# A nanobody against a DUF2188 domain-containing protein

A histidine on a β-strand, able both to pack against rings and to form hydrogen bonds, marks this site on a DUF2188 domain-containing protein from Amycolatopsis. Acidic and glycine-containing loops lie nearby. All structures and outcomes described here were computed, and no affinity was measured.

Target sequence: MAEGDVHTYYEDGLWKNRVEGGRRASNTSPRRVDAVLAGRQIARKRRVGHFVHTPEGEVETERDFRPRRTER

Starting nanobody: QVQLVESGGGLVQAGDSLTLSCAASGRTFSIKILGWFRQHPGKEREFVASIFVGIGLKYYADSVKGRFTISRDDVKNMVYLQMNSLKPEDTAVYYCAAAVRHGGSLRPENYDYWGQGTQVTVSS

Co-folded model of the target and the binder:
């Protein structure tokens, strides 16, 4: 059973975290750095990837906490 | 393997609306990002819109913001591009694309599967 990856993104003036498959943001912050740190902790606990979006849609892997068998 | 088939293109007049559809089949559970790109004659494919499947987040090129809407029907494995207030500059071949890994959604090279394209022509 694969856990969903965590995304940190900008929407409606706030930085938000959402887990894939979830309906709502897990948390929000007006500051990017705080949202990124929160998203990283969620991804670490869930052992999944963490992806940070720019407001324009560029994406990078912040950290990948997935077990070795998962390529990314 | 994922297969994508676009439909809904055609000839319309400036100011008209048009909806493009993209039917996905095969291993659709693996799709992370669905996108629409377009290609003007002699130009490279350019980004139009994208949707991240697992979180529903959407991105749009500046040139189409407010006029185009991407949407998805999970049950039917369909992705749509609603195009309103069409301009002659929107004339292009439109491609549906799917990525099976996360990455930037704006770049064609991040997409693993592509449809054959559907022509949209907007006359003045």
């Amino acid at each position: 059973m694969a856990e969903g990856d965590v995304h940190t993104y900008y929407e409606d003036g706030l930085w938000k975290n959402r887990v894939e498959g979830g309906r709502r943001a897990s948390n929000t912050s007006p500051r990017r750095v705080d949202a990124v740190l929160a998203g990283r902790q969620i991804a670490r606990k869930r052992r999944v990837g963490h992806f940070v979006h720019t407001p324009e849609g560029e994406v990078e892997t912040e950290r990948d906490f997935r077990p070795r068998r998962t390529e990314r | 393997q994922v297969q994508l088939v676009e439909s809904g293109g055609g000839l319309v007049q400036a100011g008209d609306s048009l909806t493009l559809s993209c039917a996905a089949s095969g291993r659709t559970f693996s799709i992370k990002i669905l996108g629409w790109f377009r290609q003007h004659p002699g130009k490279e494919r350019e980004f139009v819109a994208s949707i991240f499947v697992g979180i529903g987040l959407k991105y749009y090129a500046d040139s189409v913001k407010g006029r185009f809407t991407i949407s998805r029907d999970d049950v039917k494995n369909m992705v749509y591009l609603q195009m309103n207030s069409l301009k002659p500059e929107d004339t292009a071949v439109y491609y549906c694309a799917a990525a099976v890994r996360h990455g930037g959604s704006l770049r064609p090279e991040n997409y693993d599967y592509w449809g054959q394209g559907t022509q949209v022509t907007v006359s003045s």

Numbering is sequential along each chain, without an antibody scheme. The nanobody's CDR2 lay against that histidine, H53, and the target's strand residues H7, Y9 and R18. Its CDR3 reached the target's acidic D5 and E20 and the loop from E56 to E58. Every mutation was made in the nanobody and compared with the parent, the best design at the time.

## F52W

F52, in CDR2, packed against the target's H53 and V59. F52W was predicted to be a wash, and the parent was kept. Tryptophan preserved both contacts and also reached target H7, suggesting room for a larger ring but little reward for it here.

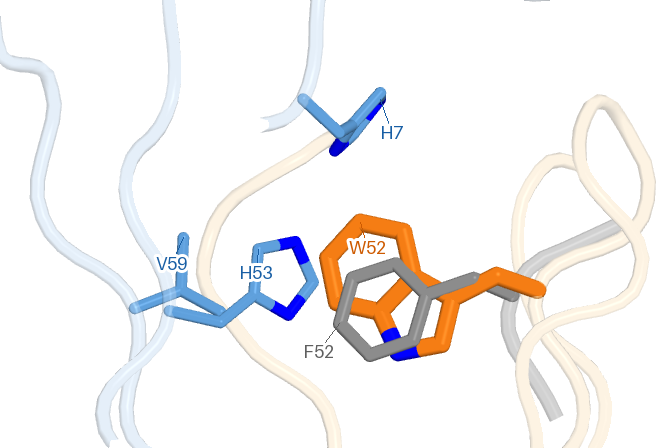
F52W beside target H7, H53 and V59, with the old side chain gray, the new one orange and target residues blue. These views use one predicted model apiece and draw its polar contacts as dashes; the text counts only contacts that most of the models share.

## L57W and Y59F

In CDR2, L57 touched target Y9 and H53, while Y59 hydrogen-bonded to H53 and rested against it, E56 and G57. Introduced together, L57W and Y59F severely impaired predicted binding and were discarded. No reliable bound arrangement emerged. Added bulk at 57 or the missing hydroxyl at 59 could have been responsible.

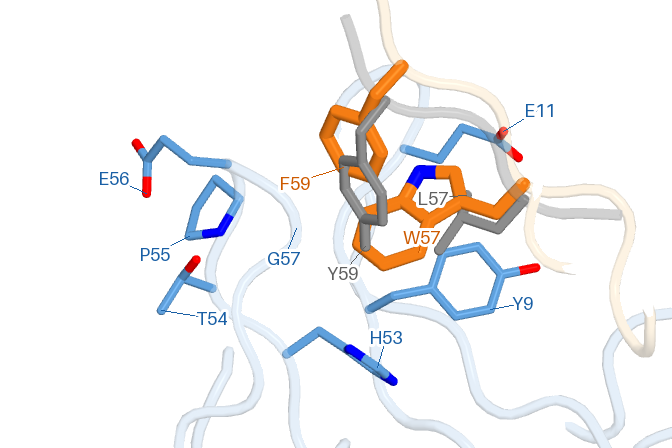
L57W and Y59F near target Y9, H53, E56 and G57.

## Y59S

Y59S shortened the tyrosine that spanned target H53, E56 and G57 while retaining a hydroxyl. If it were made, binding would probably be compromised, so tyrosine stayed. Serine only grazed E56 and G57, and the binder's L106 lost contact with G57. A hydroxyl apparently needed the ring to carry it to H53 and supply packing.

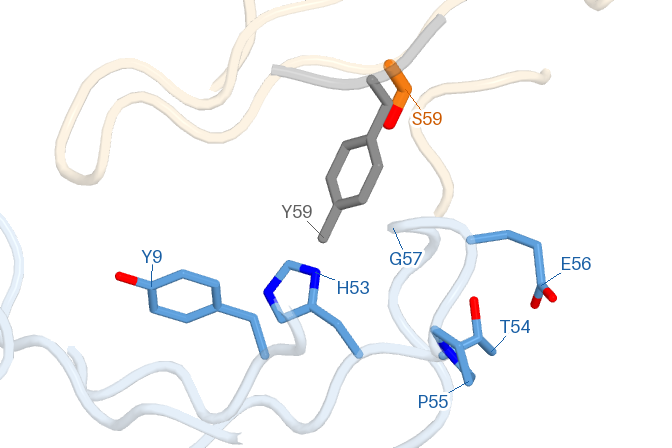
Y59S near target H53, E56 and G57.

## L57V

L57V trimmed the leucine lying against target Y9 and H53. With it, predicted binding went up, and this mutant became the parent. Valine kept only the Y9 contact. The contacts do not explain the gain, although a compact, β-branched side chain may have fitted more easily.

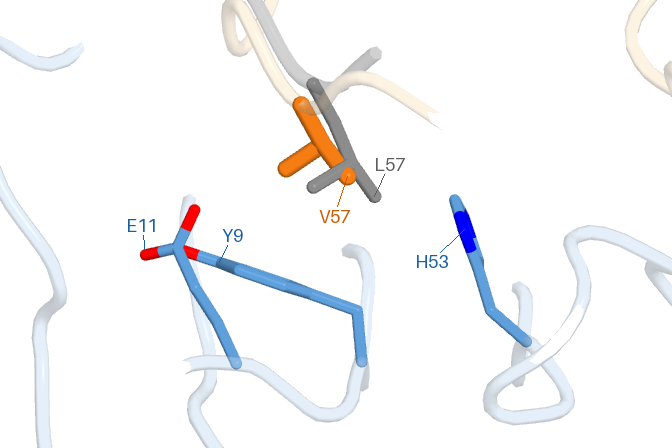
L57V near target Y9, E11 and H53.

## G54F and Y59N

G54, in CDR2, formed a backbone hydrogen bond with target G21, and Y59 now touched target P55 as well as H53, E56 and G57. When G54F and Y59N modified the binder, modelled affinity fell sharply, and neither was retained. F54 packed on target E20 without the G21 bond, while N59 scarcely reached the loop. Backbone bonds from binder I55 to target R18 and binder S105 to target G57 also vanished. Either mutation might have started this wider loosening.

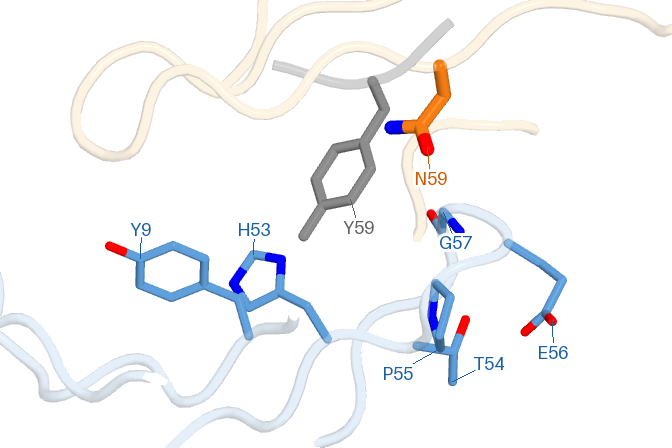
Y59N near target H53, P55, E56 and G57.

## H102N

H102, in CDR3, packed on target H7 and F51 and hydrogen-bonded to E20. H102N was likely an improvement and was carried forward with L57V. Asparagine preserved those contacts and added a hydrogen bond to target D5, although binder F52 lost touch with target V59. A small, neutral amide donor plausibly suited the two carboxylates.

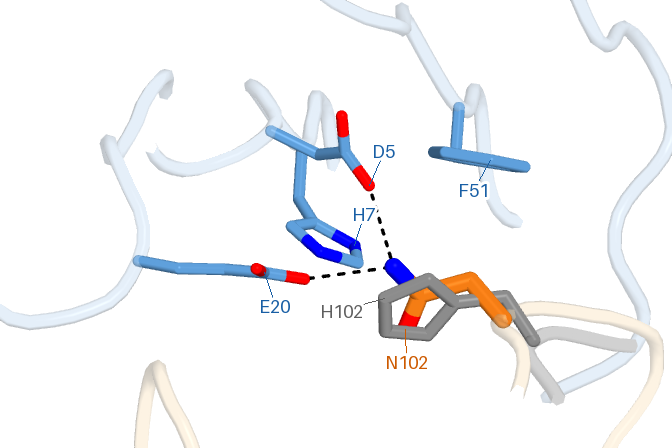
H102N among target D5, H7, E20 and F51.

## N110Y

N110, in CDR3, had no stable contact with the target. Introducing N110Y had essentially no effect on predicted binding, and the parent stood. Tyrosine found no partner either, as expected outside the interface. Elsewhere, binder F52 regained target V59 and binder S105 lost a backbone bond to target G57.

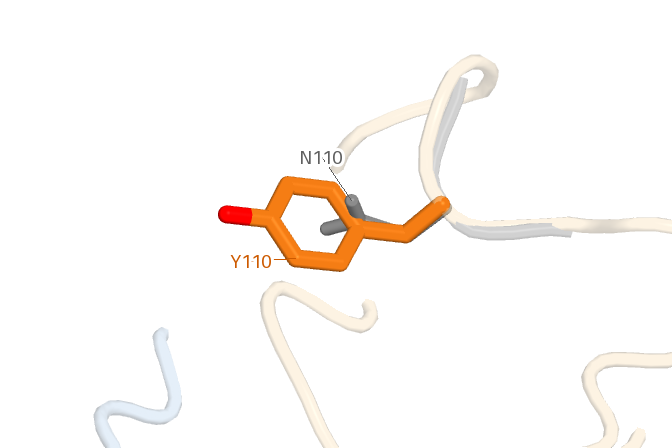
N110Y, with no target residue near enough to be drawn.

## I55E

I55, in CDR2, nestled against target H7, Y9, R18 and E20, its backbone bonded to R18. If I55E were made, binding would probably be badly compromised, and it was set aside. Glutamate kept the backbone bond and hydrogen-bonded to H7, but lost Y9 and brought negative charge near E20. Lost nonpolar packing, perhaps compounded by repulsion, was the likely cost.

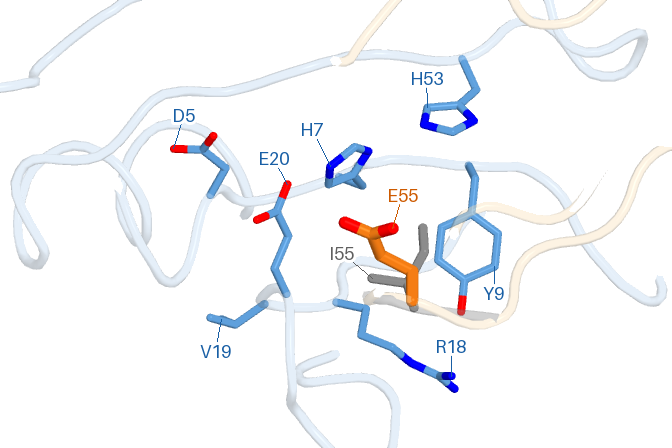
I55E among target H7, Y9, R18 and E20.

## F52K

F52K put a flexible, charged chain in place of the ring now touching target H7 and H53. Predicted binding went down steeply, so phenylalanine remained. Lysine hydrogen-bonded to target H53 and the G57 backbone, but binder Y59 lost both its bond and its packing with H53. The new polar contacts seemed a poor exchange for aromatic ones.

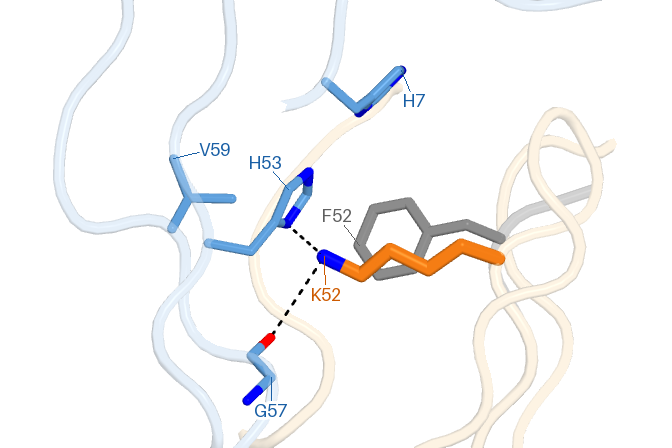
F52K near target H7, H53, G57 and V59.

## N102D

N102 hydrogen-bonded to target D5 and E20 and packed on H7 and F51. With N102D, computed affinity fell, and asparagine was kept. Aspartate preserved the packing but replaced both hydrogen bonds with close approaches between like charges. Because the two side chains are nearly identical in shape, the loss pointed to electrostatics.

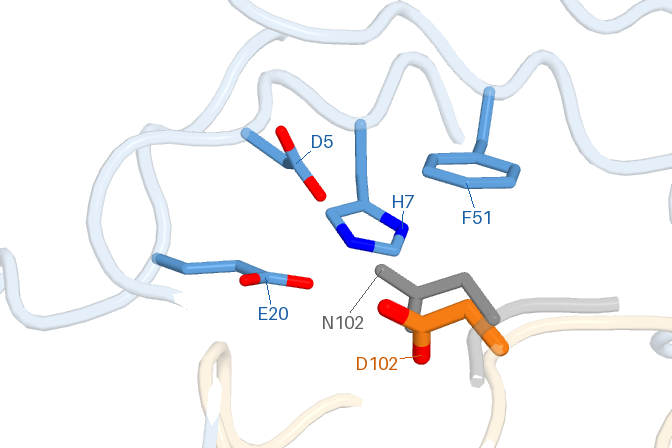
N102D among target D5, H7, E20 and F51.

## Y59H and R107K

Y59 linked target H53 to the P55–G57 loop, and R107, in CDR3, formed a salt bridge with target E58. Y59H with R107K was likely a setback and was not adopted. Histidine still bonded to H53 but lost P55 and E56, lysine made no lasting contact, and binder S105 lost its bonds to target G57. Keeping a bond to H53 was evidently not enough, though the two mutations' effects could not be separated.

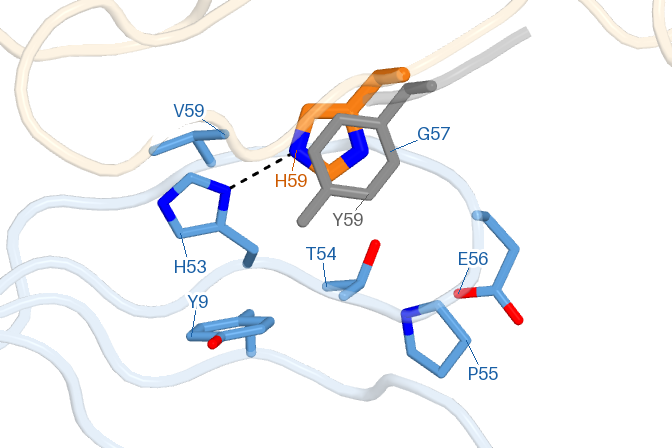
Y59H near target H53, P55, E56 and G57.

## Y59W and G103L

Y59 was the hydrogen-bond partner of target H53, whereas G103, in CDR3, merely brushed target V59. Together, Y59W and G103L greatly impaired modelled binding, leaving the parent unchanged. Tryptophan covered target P55, E56 and G57 but abandoned H53, and leucine gained no real contact. Losing H53 may have mattered, as may losing glycine's flexibility.

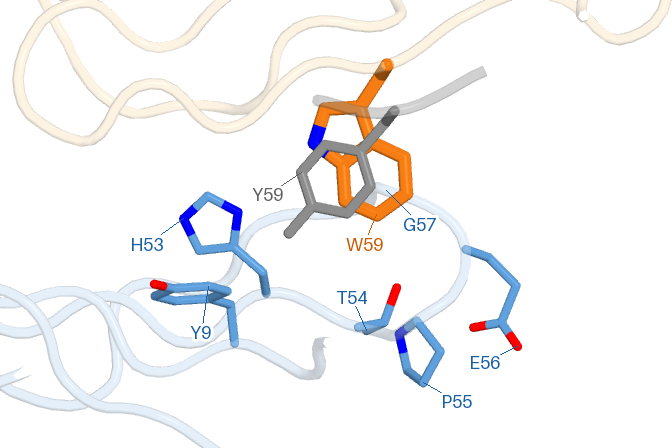
Y59W near target H53, P55, E56 and G57.

## I55P and N102G

I55 and N102 both touched target H7 and E20, with I55 also reaching Y9 and R18, and N102 reaching D5 and F51. If I55P and N102G were made, binding would probably suffer heavily, and the pair was dropped. Proline lost Y9, and glycine made only glancing contacts. The nanobody shifted, breaking the bond from its G54 to target G21 and a salt bridge from its K32 to target E20. Weakening two neighbouring supports at once may have let it slide.

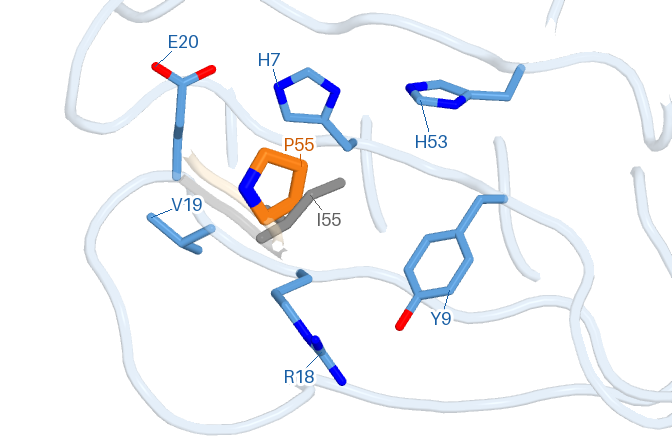
I55P among target H7, Y9, R18 and E20.

## Y59I

Y59I exchanged the tyrosine against target H53 and P55–G57 for a branched hydrocarbon. Predicted binding went down, and tyrosine again stayed. Isoleucine packed on target G57 and E58 but missed H53, and binder S105 lost a backbone bond to G57. Hydrophobicity alone seemed unable to replace tyrosine's reach and hydroxyl.

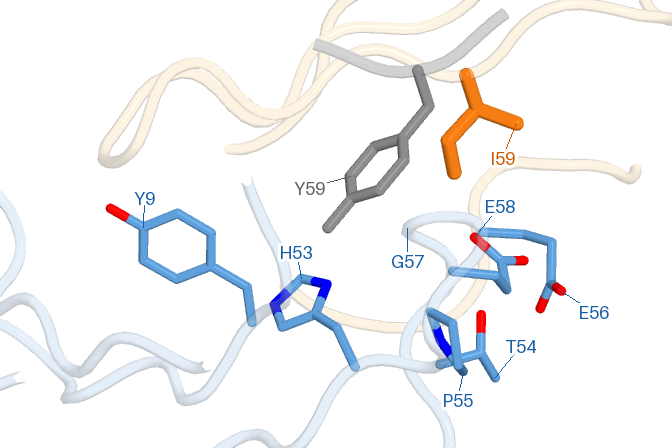
Y59I near target H53, G57 and E58.

## I55Q

I55Q placed a neutral amide where isoleucine packed on target H7, Y9, R18 and E20. Modelled affinity fell sharply, and the mutant was rejected. Glutamine hydrogen-bonded to H7 and kept the R18 backbone bond, but no longer packed on Y9 or R18. Charge was therefore unlikely to be the whole explanation for I55E: both polar residues lacked isoleucine's nonpolar fit.

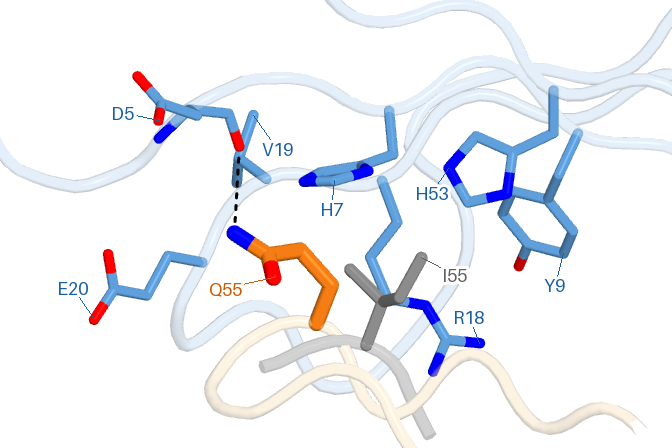
I55Q among target H7, Y9, R18 and E20.

## F52W and G54L

F52 touched target H7 and H53, and G54 bonded through its backbone to target G21. F52W with G54L was likely an improvement, and both were kept. Tryptophan added target V59, while leucine packed on E20 and preserved the G21 bond. The added packing may have outweighed the loss of the bond from binder N102 to target D5 and the salt bridge from binder R107 to target E58. F52W alone had been neutral in an earlier parent, but G54L was never tested alone, so the gain belonged to the pair.

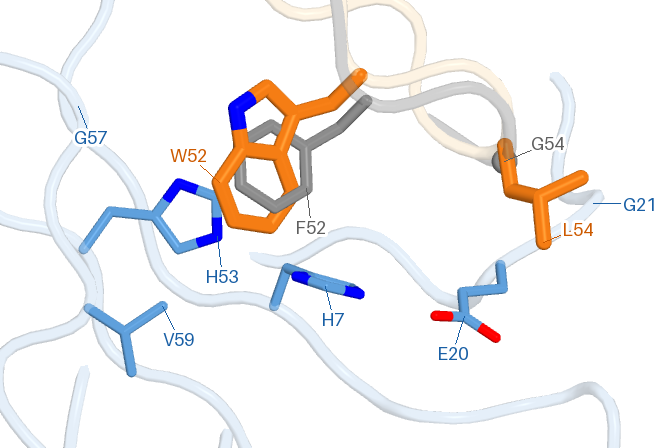
F52W and G54L near target H7, E20, G21, H53 and V59.

## What the target wants from a binder

The best design carried F52W, G54L, L57V and H102N. Its interface was confidently modelled, and it was predicted to bind far better than the starting nanobody.

Final sequence: QVQLVESGGGLVQAGDSLTLSCAASGRTFSIKILGWFRQHPGKEREFVASIWVLIGVKYYADSVKGRFTISRDDVKNMVYLQMNSLKPEDTAVYYCAAAVRNGGSLRPENYDYWGQGTQVTVSS

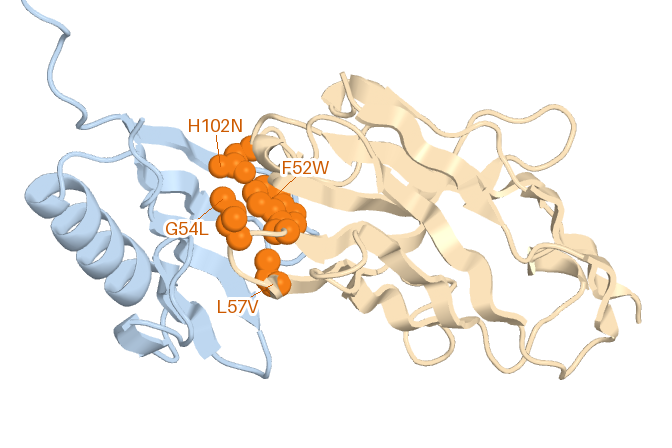
The final complex, with the target pale blue, the binder pale orange and side chains that differ from the start as orange spheres.

The predictions favored an interface carried largely by CDR2. They preferred an aromatic ring at binder position 52 against target H7 and H53, isoleucine at 55 across H7, Y9, R18 and E20, and compact valine at 57 against Y9. Position 59 called for tyrosine, which both bonded to H53 and covered P55–G57. Leucine at 54 was favored alongside tryptophan at 52, with the backbone bond to target G21 intact.

In CDR3, the models favored a small, neutral hydrogen-bond donor at 102 facing target E20, while binder S105 and L106 held the E56–E58 loop. They disfavored acidic side chains near target D5 and E20, polar replacements at 55, lysine at 52, and every design that gave up Y59. New hydrogen bonds did not appear to compensate for lost packing at 52 or 55.